# Design review: a minibinder against a bacterial 4-vinyl reductase

The starting design was a helical minibinder of 64 residues, with a phenylalanine-rich fourth helix and a short tail. It had no reliably predicted position on its target, a bacterial 4-vinyl reductase, of which the sequence below may be one domain.

Target: MLRTMNKWLTEPQVLGQYMLRVFNSVENPERFFPLRQKLGLMEVEAGRWYPQTTLLKFFGSVLKTDGEDILFHMGLQLIAGTAFPPNVVTFQEAISSMDLGYTIAHRYQVGAMFGLRASGEMQLDIIAANPYPCPYDWGILQGIMKNWAPAARLSHDFSQGCRLDGETACHYHLIF

Starting design: MSLKELAKKVIEKVKDPELRKELEEIIEEALKEGLEETLRRVLEAIKKNPLALFFIFFFFYPLR

Predicted starting complex, target first:
């Protein structure tokens, strides 16, 4: 369902701690220092709120300059670099934890990071309608799958549209 | 409720002694770094849904 923005809505914001986590989601974070300097993001404070569009500009520039593979790697490393508590046992619980973190790290935002729907006993359908770039989300989903459903198969269903092509969402299938 | 009281209530619900010790260390480090507002938001989320416990490690772990 599309949401209509109107003049009464406050611009979405992201917490500085989330931005710093993104910047450090590669082995060599100083590679981003020139871009961060250009965008005025060298002195991001963890407890401060920033316009989400600022982080989207960062991602857009990385995509343009370095391509999709770096964004995928960033998503993968975001998950791989995180210590996981034992109460997250299933793929679904890991996605739910990420959704809770998304709502903590964002304000004035509408919707979830990921939508989940069971499609029979052995399949999950995943919808990503958040504003972040598709290759980054793909890396995150792969990282989650590797940790909580390593025997499953995750596919990106381009037949239903893709955010990189200007559509509102990406669609994925996890088959156990 | 004070941030210390909130943290104590969240930690008391965690049964795993090793996890409790890690949480105490992360919370102390977050307080030293002046991240009180973010820590409160995370702790309130954990009270509502224990799955949010993952996010405290996601957000605060690198600060250690």
């Amino acid at each position: 369902m599309l949401r209509t923005m109107n003049k009464w809505l406050t611009e979405p914001q992201v917490l500085g701690q989330y931005m710093l986590r993104v910047f450090n989601s590669v082995e060599n974070p100083e590679r981003f220092f020139p871009l961060r300097q250009k965008l005025g993001l060298m002195e991001v404070e963890a407890g401060r709120w920033y316009p989400q569009t600022t982080l989207l500009k960062f991602f857009g520039s990385v995509l343009k300059t370095d391509g999709e593979d770096i964004l995928f790697h960033m998503g993968l490393q975001l998950i791989a670099g995180t210590a996981f508590p034992p109460n997250v046992v299933t793929f679904q619980e890991a996605i739910s934890s990420m959704d809770l973190g998304y709502t903590i790290a964002h304000r004035y935002q509408v919707g979830a990071m990921f939508g989940l729907r069971a499609s029979g006993e052995m399949q999950l359908d995943i919808i990503a309608a958040n504003p972040y770039p598709c290759p980054y989300d793909w890396g995150i989903l792969q990282g989650i799958m590797k940790n909580w459903a390593p025997a499953a198969r995750l596919s990106h269903d381009f037949s239903q549209g893709c955010r990189l092509d200007g559509e509102t969402a990406c669609h994925y299938h996890l088959i156990f | 409720m004070s941030l210390k009281e909130l943290a104590k209530k969240v930690i008391e619900k965690v049964k795993d002694p090793e996890l409790r010790k890690e949480l105490e260390e992360i919370i102390e480090e977050a307080l030293k770094e002046g991240l009180e507002e973010t820590l409160r938001r995370v702790l309130e989320a954990i009270k509502k849904n224990p799955l949010a416990l993952f996010f405290i490690f996601f957000f605060f772990y690198p600060l250690r």

All structures and outcomes here were computed, not measured. Each trial mutated the current lead, meaning the best design up to that point. Residues belong to the binder unless identified as the target's.

## Helices 3 and 4 and the adjoining loops

Trial 1 made R41W/F54I/F57M, which, per the model, probably impaired recognition of the target. Helix 3 exchanged a charge for a bulky ring, while helix 4 gave up two aromatic side chains. Neither design could be placed with confidence, so contacts could not explain the loss.

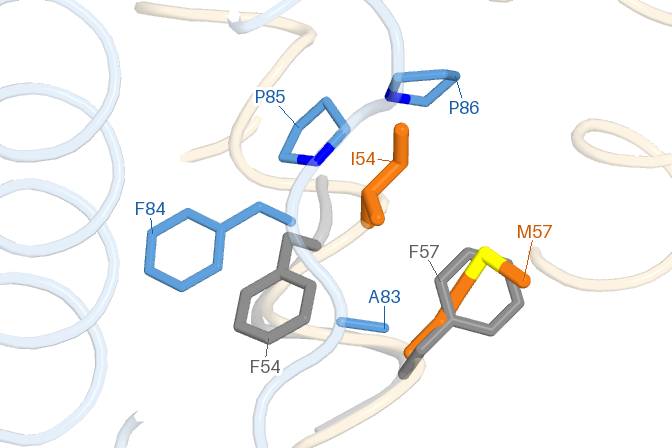
F54I/F57M near target Ala83, Phe84 and Pro85, with the old binder laid onto the new pose, old side chains gray, new ones orange and target residues blue. Each close-up shows one of several predicted models, with close polar atoms joined by dashes; the description keeps to bonds found in a majority of the models.

In trial 2, predicted affinity for the T38I/A45F/F57L variant went down. Helix 3 became more hydrophobic and position 57 lost its ring, but the binding mode stayed unresolved.

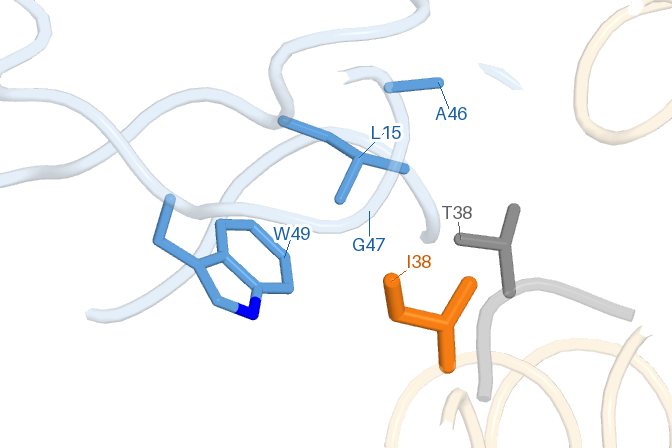
T38I beside target Leu15, Ala46, Gly47 and Trp49.

Trial 3 turned to N49V/P62Y. The pair was predicted to hurt binding. It removed a polar amide before helix 4 and a rigid proline from the tail. Both kinds of residue can shape a loop, though without a dependable pose the cause remained unknown.

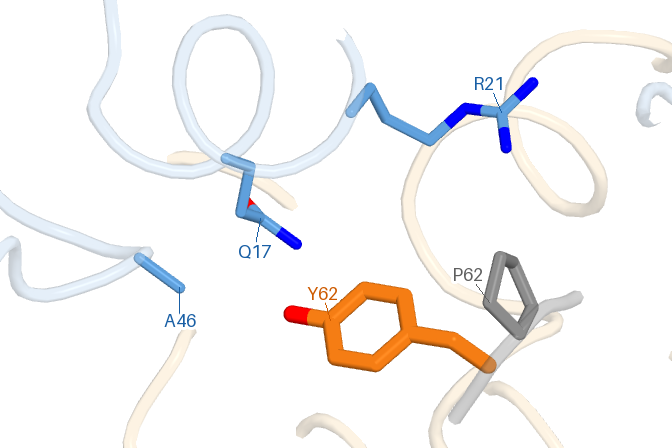
P62Y with target Gln17, Arg21 and Ala46.

The V42L/L51K variant of trial 4, set against the current lead, was a weaker binder in the model. It enlarged a hydrophobic side chain on helix 3 and put a positive charge near the start of helix 4. Placement on the target was still uncertain.

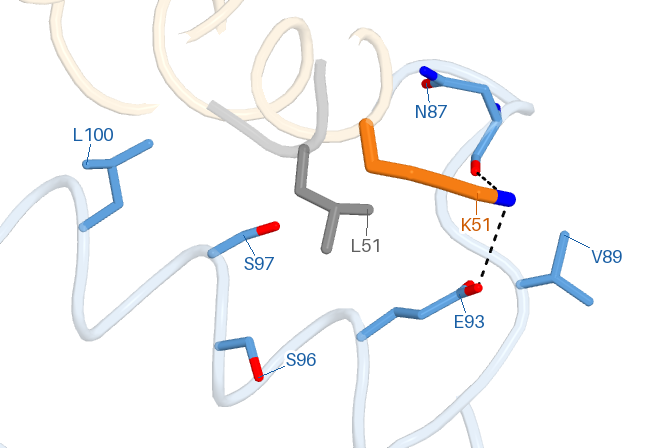
L51K near target Asn87, Glu93, Ser97 and Leu100.

According to the model, V42L/L53I/F54Y in trial 5 probably weakened recognition. Position 53 gained a branch next to the backbone and the ring at 54 gained a hydroxyl. Burying a hydroxyl can be costly, but no trustworthy pose was available to test that idea.

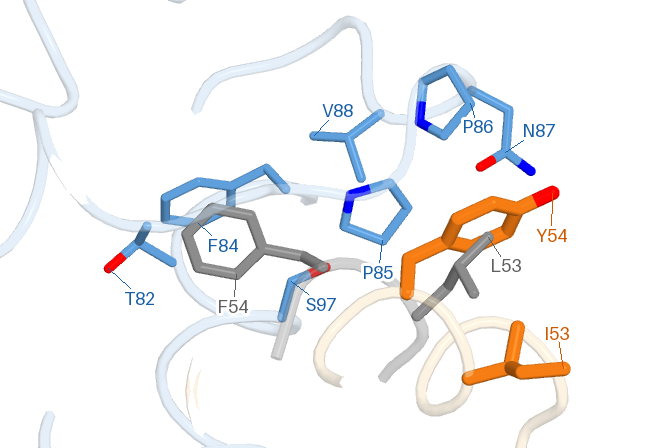
L53I/F54Y among target Thr82, Phe84, Pro85 and Ser97.

For N49I/P50S in trial 6, predicted affinity fell. Asparagine followed by proline often helps start a helix, so replacing both may have loosened the beginning of helix 4. The complex again remained ill defined.

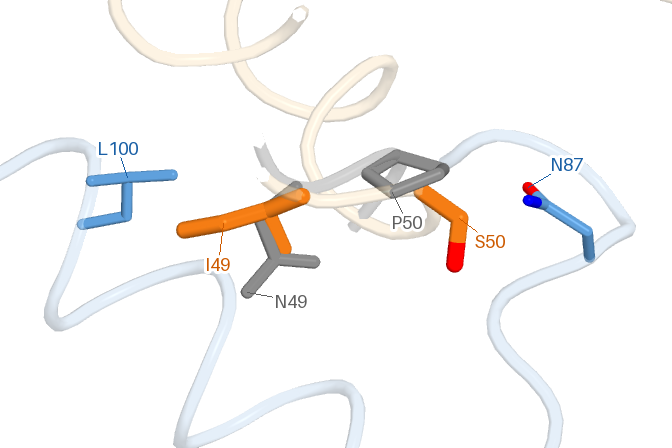
N49I/P50S beside target Asn87 and Leu100.

Next came R41Y/N49F/L51V, in trial 7. It hurt modelled binding. Rings replaced a charged and a polar side chain, and position 51 became smaller, without a convincing pose emerging.

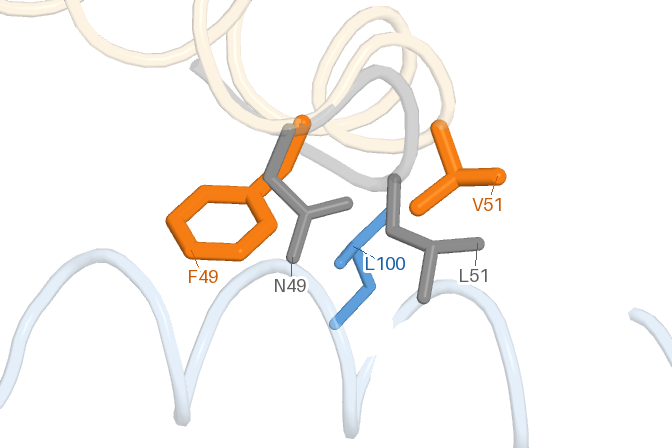
N49F/L51V near target Leu100, with the old binder superimposed on the new pose.

Trial 8's L35K/L53Q/F54P variant was predicted to bind more weakly than the current lead. Two leucines became polar residues, and proline, which cannot donate a backbone hydrogen bond, entered helix 4. Lost hydrophobic surface or a distorted helix could have contributed, but the pose was too uncertain to tell.

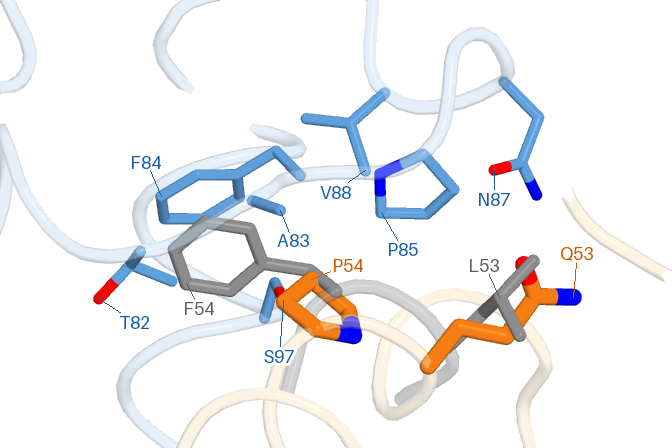
L53Q/F54P with target Thr82, Phe84, Pro85 and Ser97.

Per the model, L53I/F57Y in trial 9 probably left recognition about the same. The binder did, however, take up a defined position: Ile53 rested against target Pro85, and Tyr57 against target Ala83 and Pro85. These nonpolar loop residues offered a plausible surface for a ring, but the variant was not carried forward.

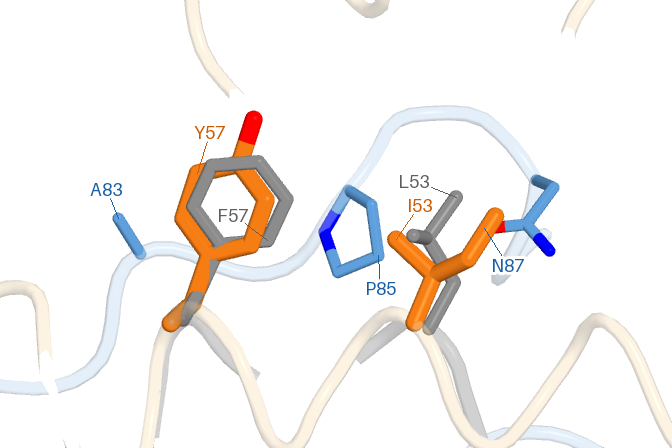
L53I/F57Y near target Ala83, Pro85 and Asn87.

Predicted affinity for R41V/N49M, in trial 10, dropped. Both mutations replaced hydrogen-bonding side chains with hydrophobic ones, and there were no reliable contacts to interpret. The starting design was still the current lead.

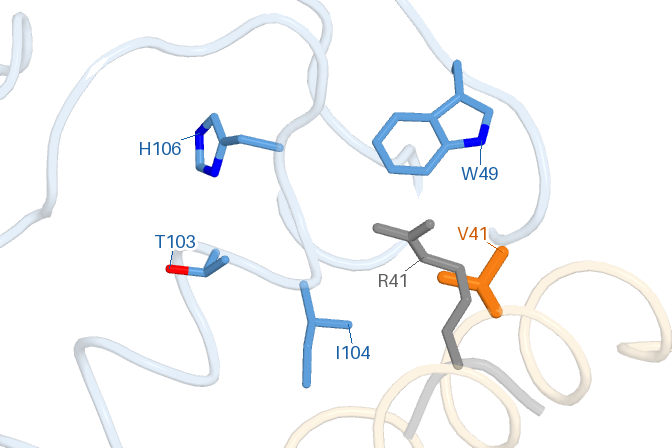
R41V beside target Trp49, Thr103, Ile104 and His106.

## Helix 4, the tail and the target loop around Ala83

Trial 11 brought I26M/F57Y/L63F. It was predicted to help binding and became the current lead. Where the starting design had lacked a settled pose, Tyr57 now lay along target Ala83, Phe84 and Pro85, and Phe63 in the tail met target Gln17. Met26, on helix 2, made no persistent contact with the target.

Both variants with a defined pose up to this point contained F57Y, which suggested that tyrosine helped locate helix 4. Its ring could cover the loop while its hydroxyl tolerated solvent. It was never tried alone, however, so the gain belonged to the three mutations together.

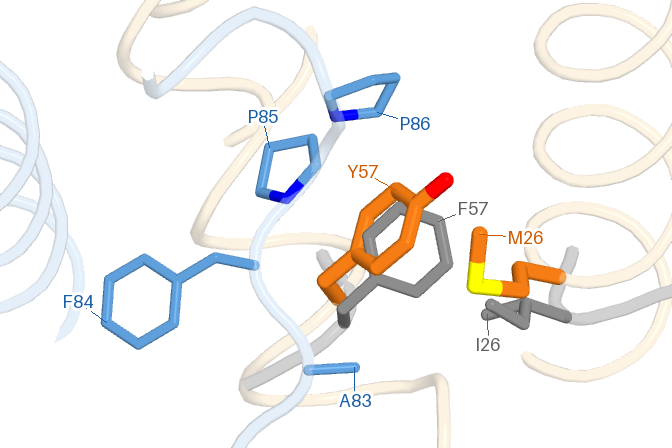
I26M/F57Y, shown with target Ala83, Phe84, Pro85 and Pro86.

The V42T/Y61K variant of trial 12, set against the current lead, was a far stronger predicted binder and replaced it. Thr42 touched target Ile104, as the similarly shaped valine had. Lys61 kept the tyrosine's contact with target Ala83 and added a hydrogen bond from its backbone to target Arg21.

Helix 3 also gained polar contacts through residues that had not changed. Glu37 formed a hydrogen bond to target Trp49 and a salt bridge with target Arg107, while Arg41 bonded to the backbone of target Thr103. The benefit may therefore have come from better seating of the whole binder, with the share of each mutation unknown.

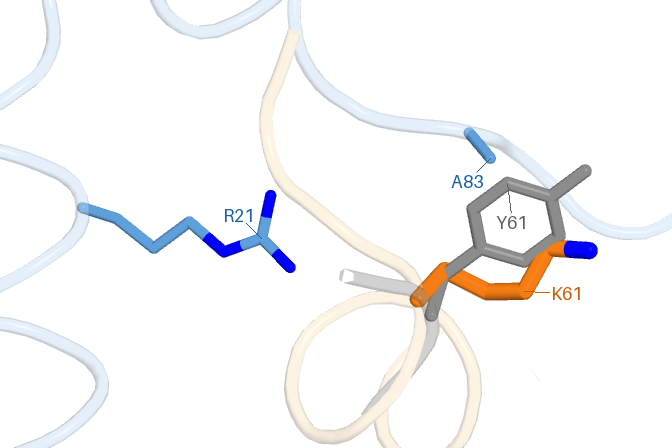
Y61K with target Arg21 and Ala83.

In the model, F55Y/R64E in trial 13 probably impaired recognition severely, and it was dropped. Phe55 had nestled among target Leu15, Gly101, Ile104 and Ala105, and tyrosine kept all of these but Leu15. Arg64 had shared a backbone-to-backbone hydrogen bond with target Gly81, which Glu64 only grazed.

Elsewhere, Phe59 left target Ala46 and Lys61 lost its bond to target Arg21. New contacts from Leu35, Thr38 and Phe58 to target Ala46, Leu15 and Leu78, respectively, did not compensate. A hydroxyl in a nonpolar pocket and a loosened tail were both plausible causes.

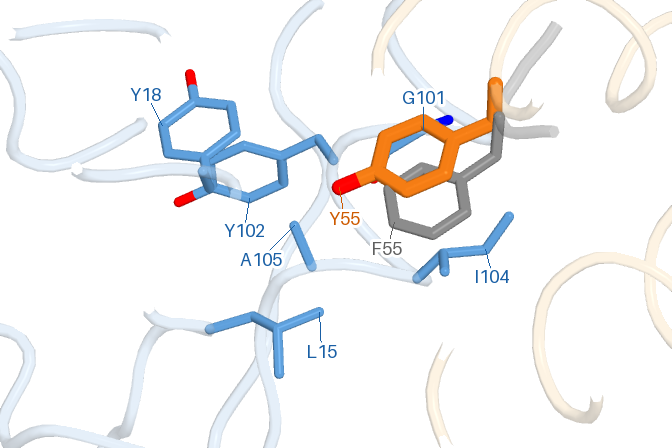
F55Y among target Leu15, Gly101, Ile104 and Ala105.

With N49Y/Y57W in trial 14, predicted affinity fell sharply, so the current lead stood. Asn49 had sat against target Leu100, and Tyr57 against the target loop from Ala83 to Pro85. Afterwards the binder could no longer be placed reliably. Tryptophan may have been too bulky for that loop, or the start of helix 4 may have depended on asparagine.

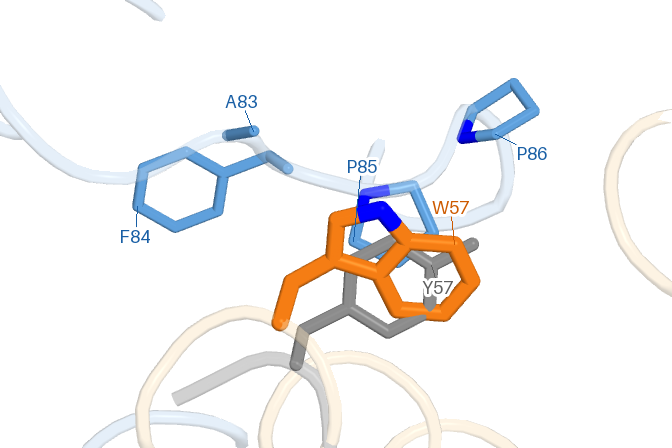
Y57W beside target Ala83, Phe84, Pro85 and Pro86.

## Helices 2 and 3 and the tip of the tail

Trial 15 concerned E29K/K47L. The pair helped predicted binding and was carried forward. Neither position held a lasting contact with the target before or after, and the only addition was that Arg64 settled against target Gly81. The contacts explained little here. Altered charge distribution or helix stability might have acted indirectly.

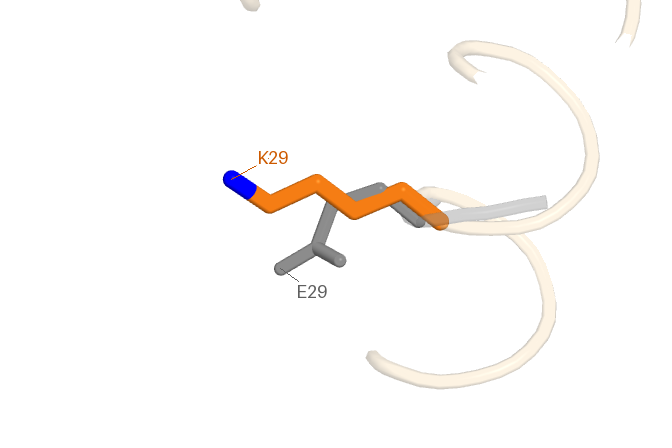
E29K, with no target residue near enough to be drawn.

Trial 16's R41H/R64K variant was modelled as a far weaker binder than the current lead. Arg41 had lain against target Trp49 and Ile104 and made hydrogen bonds to the backbone of target Thr103, Ile104 and His106. His41 kept most of this and touched target Arg107, but lost the bond to Ile104. Arg64 had bonded to the backbone of target Ala80 and Gly81, whereas Lys64 had no stable contact.

The binder also shifted. Thr38 gained hydrogen bonds to target Gly47 and Trp49, and Thr42 gained contact with target Ile104. Meanwhile Glu37, Pro50 and Leu51 lost their links to target Trp49, Asn87 and Glu93, respectively. Arginine's reach and multiple hydrogen-bond donors probably mattered at one or both mutated sites.

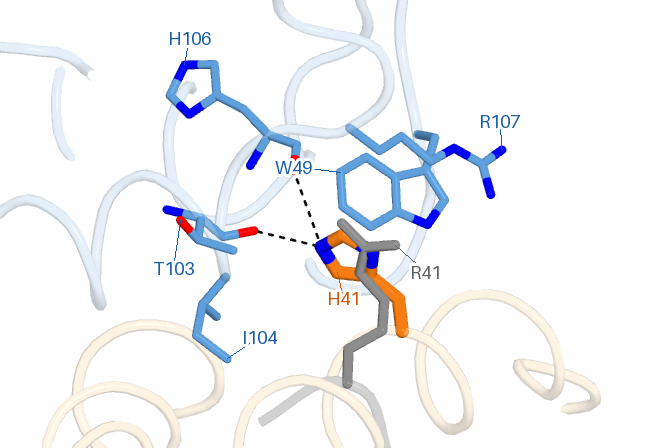
R41H with target Trp49, Thr103, Ile104, His106 and Arg107.

## The interface as a whole

The best design came from trial 15. It carried I26M/E29K/V42T/K47L/F57Y/Y61K/L63F, had a confidently modelled interface, and was predicted to bind far better than the start.

Final design: MSLKELAKKVIEKVKDPELRKELEEMIEKALKEGLEETLRRTLEAILKNPLALFFIYFFFKPFR

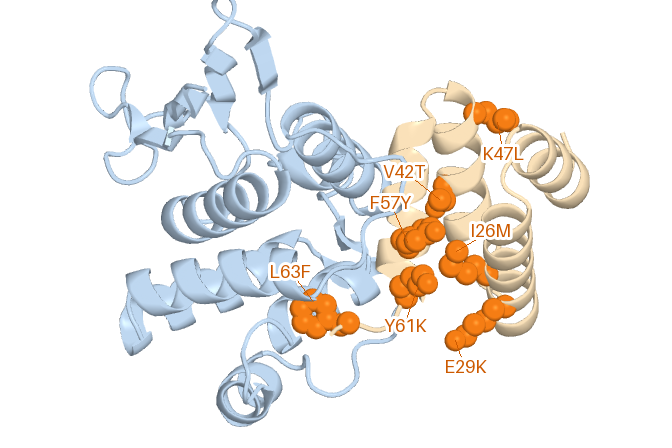
The whole final complex, with the target pale blue, the binder pale orange and side chains that differ from the start as orange spheres.

The predictions favored an aromatic helix 4 at the center of the interface. Phe54 sat between the target loop at Thr82, Phe84 and Pro85 and the target helix at Ser97, Met98 and Gly101. Phe55 occupied the nonpolar patch around target Leu15 and Ile104, and Tyr57 covered target Ala83 to Pro85. Phe58 met target Tyr18 and Arg21, and Phe59 met target Leu15, Gln17 and Ala46. In the tail, Phe63 ended up among target Arg21, Asn24, Ser25, Leu78 and Gly81.

Around that center, the models favored polar anchors: an acid at 37 for target Trp49 and Arg107, and arginines at 41 and 64 for the target's backbone. Binder backbone at Pro50, Leu51, Phe58, Phe59 and Lys61 supplied further hydrogen bonds. Thr42 and Lys61 were favored as a pair, as were Lys29 and Leu47 away from the interface.

The predictions disfavored every variant that replaced Arg41, Asn49, Leu51, Phe54, Phe55 or Arg64, including chemically similar swaps, and those with methionine, leucine or tryptophan at 57. Because every trial combined mutations, these were grounds for caution rather than proof about any single position.